The target is the HicB-like antitoxin of toxin-antitoxin system domain-containing protein, from bacteria.

Target sequence: MATKSYTAIVEREGSGYVALCPELDVASQGDTVESATANLKEAVELFLECADPAEVERRLHTEVFVTRFEAANG

Starting nanobody binder, numbered sequentially along the chain: EVQLVESGGRLVRTGGSLRLSCAASGDTFSIAAVGWFRQAPGKEREVVAEISLLLGRIWHADFVKGRFTISRDNAKNTVYLQMNSLKPEDTAVYYCAARGILSIKGLYDHWGQGTQVTVSS

All structures and binding effects described here are computed, not measured.

## Variant 1: Leu55Asp

Leu55, in the binder's CDR2 loop, rests against target Leu20 and Pro22. Replacing it with aspartate is predicted to be damaging, and leucine stays. The variant cannot be placed reliably on the target, so its contacts are unknown, but a carboxylate probably suits this nonpolar patch poorly.

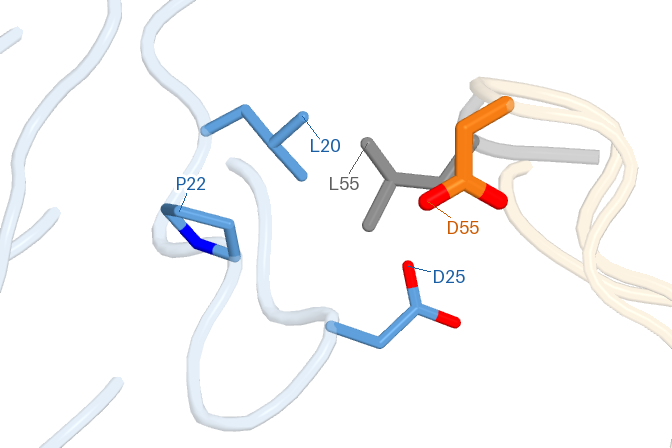
Leu55Asp laid onto the earlier design's pose, with the old side chain gray, the new one orange, and target Leu20, Pro22 and Asp25 blue. In every panel, a dashed line is a polar contact in that particular model; only those that persist from model to model count as bonds in the text.

## Variant 2: Ala32Leu

Binder Ala32, in CDR1, has no consistent contact with the target. With leucine here, the variant is expected to be a stronger binder and becomes the best design so far. Leu32 takes over contact with target Ala27 from binder Ile101, while binder Leu55 now also touches target Asp25. The longer side chain probably fills space that alanine leaves empty.

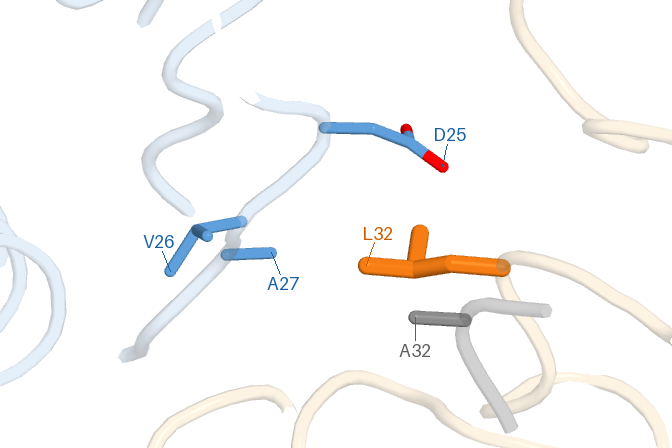
Ala32Leu beside target Asp25, Val26 and Ala27.

## Variant 3: Arg57Thr

In CDR2, binder Arg57 hydrogen-bonds to the backbone of target Pro22 and lies against target His61. Threonine is predicted to destabilize the complex severely and is not kept. No reliable binding arrangement emerges, though a plausible explanation is that threonine is too short to reach this surface.

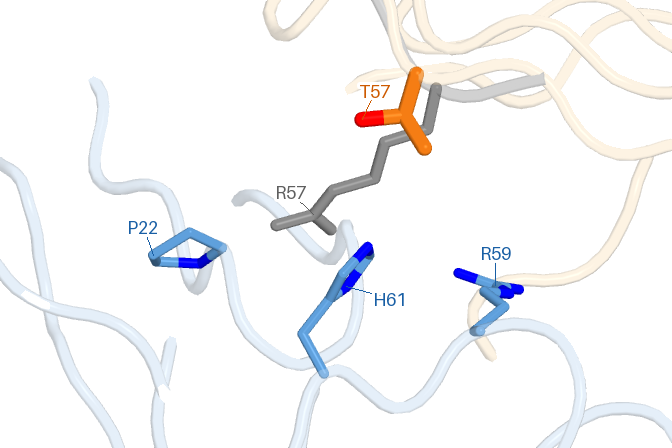
Arg57Thr with target Pro22, Arg59 and His61.

## Variant 4: Leu55Phe

Binder Leu55, now touching target Leu20, Pro22 and Asp25, becomes phenylalanine. The variant scores far below the best design so far. The ring finds no lasting contact, and binder Leu32 shifts from target Ala27 toward Leu20 and Asp25. Being hydrophobic seems insufficient here: the site probably needs leucine's size and shape too.

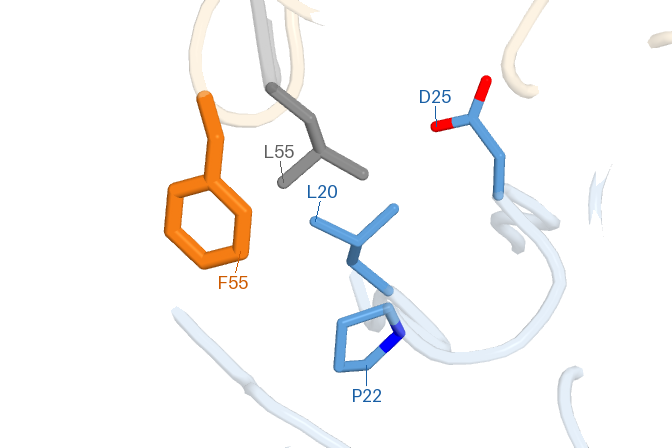
Leu55Phe near target Leu20, Pro22 and Asp25.

## Variant 5: Glu50Asp

Binder Glu50, in CDR2, forms a salt bridge with target Arg58. Shortening it to aspartate is expected to give a weaker binder, so glutamate remains. The bridge survives, and binder Tyr108 gains a hydrogen bond to the same arginine, but CDR3 loses packing against target Asp25, Leu46 and Phe47. Holding the bridge with a shorter side chain may pull the rest of the interface out of register.

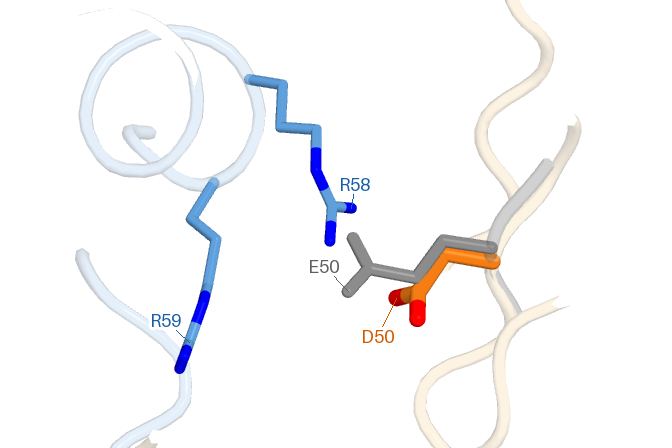
Glu50Asp with target Arg58 and Arg59.

## Variant 6: Leu32Ile

Binder Leu32, which sits against target Ala27, is exchanged for its isomer isoleucine. This mutation is predicted to be damaging and is dropped. Ile32 still meets Ala27, so the local contacts explain little. Branching nearer the backbone may shift the binder, whose Glu50 now approaches the like-charged target Glu55.

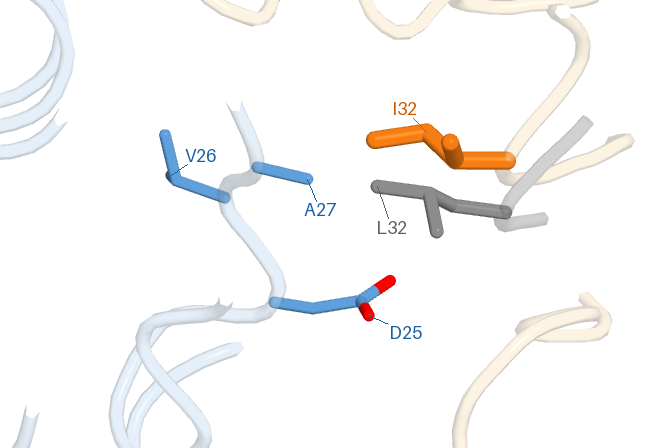
Leu32Ile beside target Asp25, Val26 and Ala27.

## Variant 7: Lys105Asp

Binder Lys105, in CDR3, lies along Leu46 and Cys50 of a target helix. Reversing its charge with aspartate is predicted to stabilize the complex, and the mutation is carried forward with Leu32. Asp105 touches only Leu46 and forms no salt bridge, so no new contact explains the gain. Shedding a long, positively charged side chain beside a nonpolar surface may be what helps.

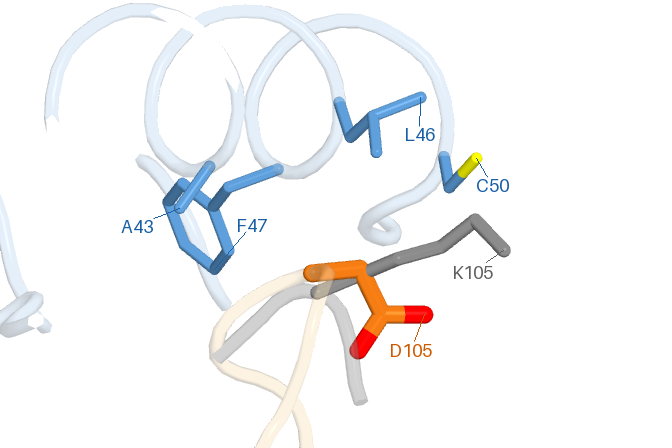
Lys105Asp with target Ala43, Leu46, Phe47 and Cys50.

## Variant 8: Leu102Asn

In CDR3, binder Leu102 leans on target Gln29. Asparagine is predicted to be tolerated without benefit, so leucine stays. Asn102 only grazes target Ala27 and Gln29, while binder Ile101 gains a backbone-to-backbone hydrogen bond with target Ser28 and loses contact with target Val18. These changes may cancel.

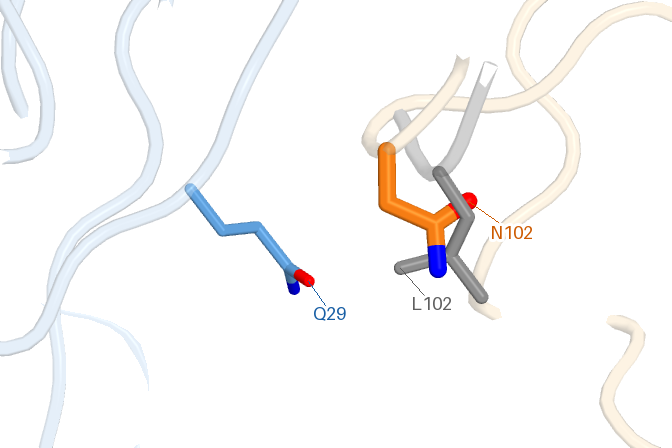
Leu102Asn next to target Gln29.

## Variant 9: Arg57Ile

Isoleucine replaces binder Arg57, which here hydrogen-bonds to the target's Pro22 backbone and His61 and also rests against that histidine. The variant scores below the best design so far. Ile57 still touches His61 but makes no hydrogen bonds, and binder Leu54 and Leu55 both lose contact with target Leu20. A branched, nonpolar residue seems to seat CDR2 less well.

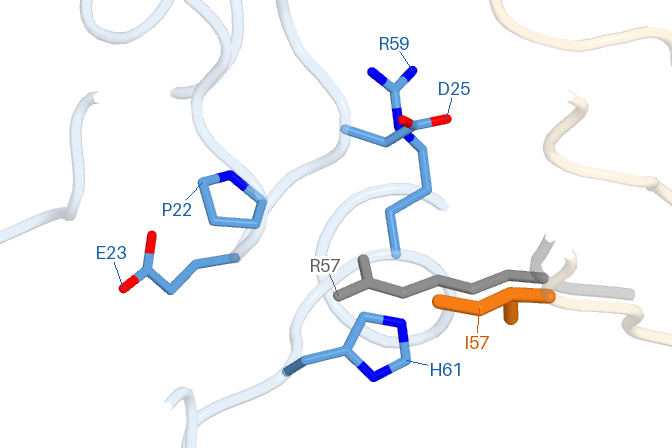
Arg57Ile among target Pro22, Glu23, Asp25, Arg59 and His61.

## Variant 10: Arg57Leu

Binder Arg57, with the same links to target Pro22 and His61, now becomes leucine. The result is expected to be a weaker binder, and arginine is retained. Leu57 makes only glancing contact with His61, suggesting that an aliphatic side chain is a poor partner for this polar spot.

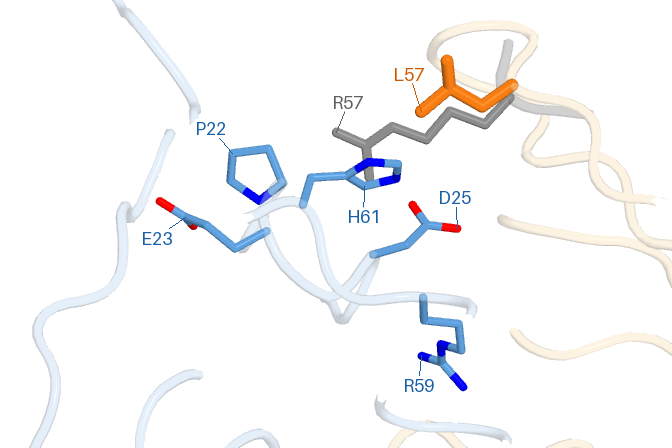
Arg57Leu among target Pro22, Glu23, Asp25, Arg59 and His61.

## Variant 11: Leu54Arg

Binder Leu54, in CDR2, makes nonpolar contact with target Leu20. Arginine is predicted to be advantageous, and it joins Leu32 and Asp105 in the best design so far. Arg54 trades the Leu20 contact for a salt bridge with target Glu13. Its length and positive charge probably let it use an acidic partner that leucine cannot.

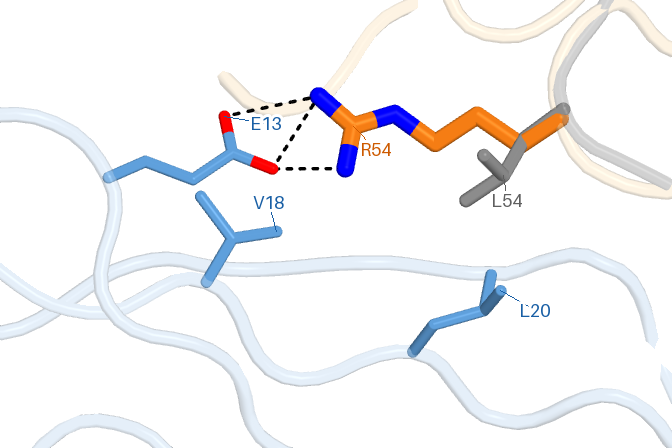
Leu54Arg with target Glu13, Val18 and Leu20.

## Variant 12: Arg57His

Histidine takes the place of binder Arg57, still hydrogen-bonded to target Pro22 and His61. The variant scores about level with the best design so far and is not adopted. His57 lies against His61 without those hydrogen bonds, so they appear dispensable, at least in this design. A flat, polar group able to reach His61, which arginine and histidine share, may matter more.

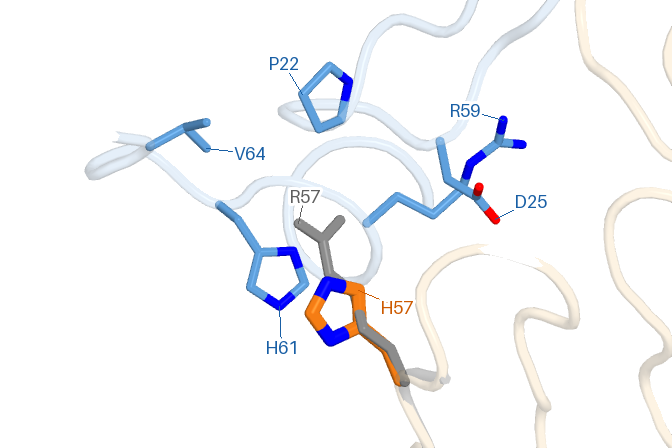
Arg57His with target Pro22, Asp25, Arg59, His61 and Val64.

## Variant 13: Ile101Leu

Binder Ile101, in CDR3, covers the target's strand residues Val18, Ser28 and Gln29. Leucine is predicted to be neutral, and isoleucine stays. Leu101 touches target Val18 and Ala27, while binder Leu102 parts from target Gln29. This surface seems to accommodate either branching pattern.

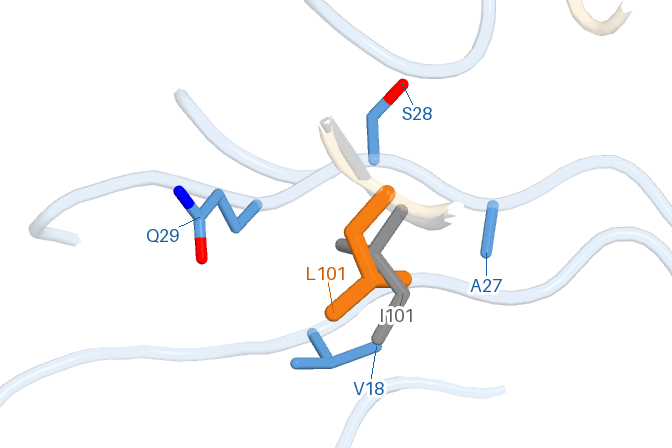
Ile101Leu with target Val18, Ala27, Ser28 and Gln29.

## Variant 14: Leu32Phe

Binder Leu32 by now nestles among target Leu20, Asp25, Val26 and Ala27. Enlarging it to phenylalanine is predicted to destabilize the complex, so leucine is kept. The ring reaches only Val26 and Ala27, and binder Arg99 loses its hydrogen bond to the backbone of target Asp25. The extra bulk probably disturbs a close fit.

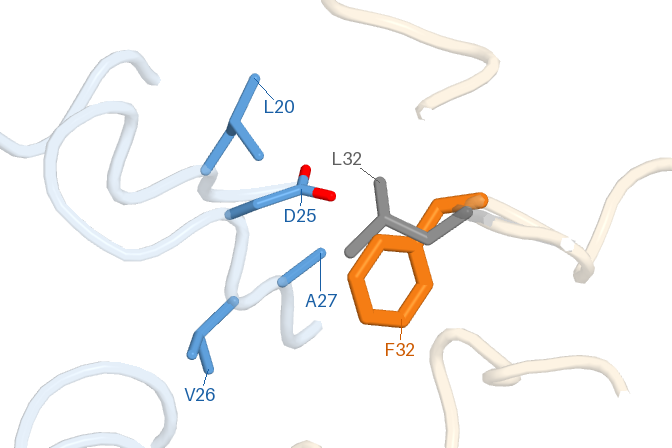
Leu32Phe beside target Leu20, Asp25, Val26 and Ala27.

## Variant 15: Asp105Ala

Binder Asp105, in contact with target Leu46, is trimmed to alanine. Predicted binding is essentially unchanged, and aspartate remains. Ala105 keeps the Leu46 contact, although binder Leu32 draws away from target Leu20 and Asp25. This comparison suggests that the earlier gain comes from removing lysine more than from adding a negative charge.

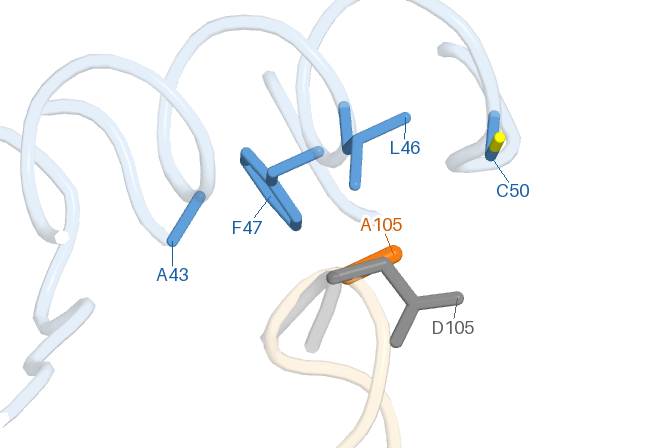
Asp105Ala with target Ala43, Leu46, Phe47 and Cys50.

## Variant 16: Tyr108Glu

Binder Tyr108, in CDR3, only brushes target Glu55 and Arg58. With glutamate here, the variant scores below the best design so far. Glu108 sits near the negative Glu55 without forming a salt bridge to Arg58, and binder Leu107 loses contact with target Ala51, among other shifts. Charge repulsion is a likely cause.

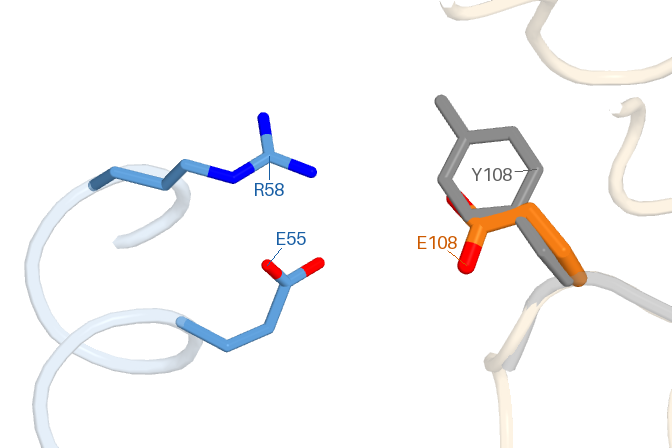
Tyr108Glu near target Glu55 and Arg58.

## Variant 17: Leu102Asn

Binder Leu102, still against target Gln29, again becomes asparagine, this time in a binder carrying Arg54. The mutation is predicted to be tolerated but brings no gain and is left out. Asn102 skims target Ala27 and Gln29. Binder Ile101 picks up target Ala27 and swaps its packing against target Ser28 for a hydrogen bond between their backbones, which may offset the loss of leucine.

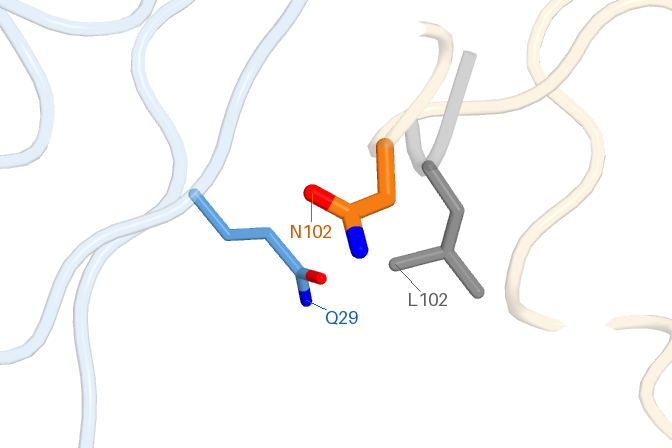
Leu102Asn beside target Gln29.

## What the target wants from a binder

The best design overall is variant 11, which combines Ala32Leu, Leu54Arg and Lys105Asp. It scores far above the starting design, and its interface is predicted with confidence.

Final sequence: EVQLVESGGRLVRTGGSLRLSCAASGDTFSILAVGWFRQAPGKEREVVAEISLRLGRIWHADFVKGRFTISRDNAKNTVYLQMNSLKPEDTAVYYCAARGILSIDGLYDHWGQGTQVTVSS

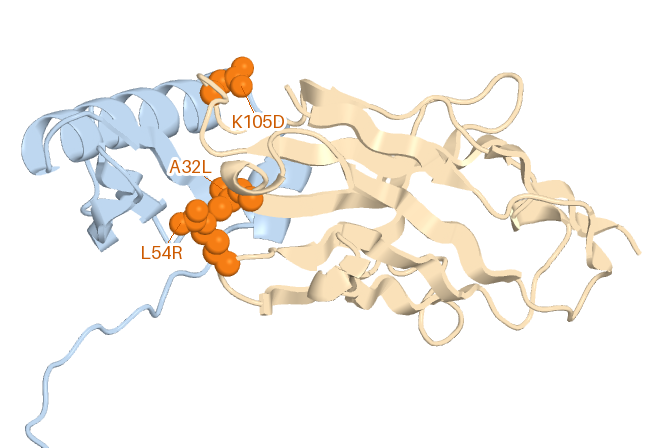
The final complex, with the target pale blue, the binder pale orange, and the side chains changed by Ala32Leu, Leu54Arg and Lys105Asp as orange spheres.

Around target Leu20, Pro22 and Asp25 to Ala27, the predictions favor well-fitted aliphatic side chains, with leucine at binder positions 32 and 55. They also favor long, charged side chains facing opposite charges: binder Arg54 for target Glu13, and binder Glu50 for target Arg58. Binder position 57 does best with arginine or histidine against target His61. Parts of CDR3 are more permissive, accepting isoleucine or leucine at 101, leucine or asparagine at 102, and aspartate or alanine at 105.

Other modelled contacts involve binder residues that are never varied, so their preferences are untested. Ser52 and Arg99 make polar contacts with target Asp25, Val47 and Trp59 lie against target Arg58, the Gly106 backbone hydrogen-bonds to target Arg59, and Leu107 covers target Phe47 and Ala51.

On the binder, the predictions argue against phenylalanine at 32 or 55, isoleucine at 32, aspartate at 50 or 55, threonine or branched aliphatic residues at 57, lysine at 105, and glutamate at 108.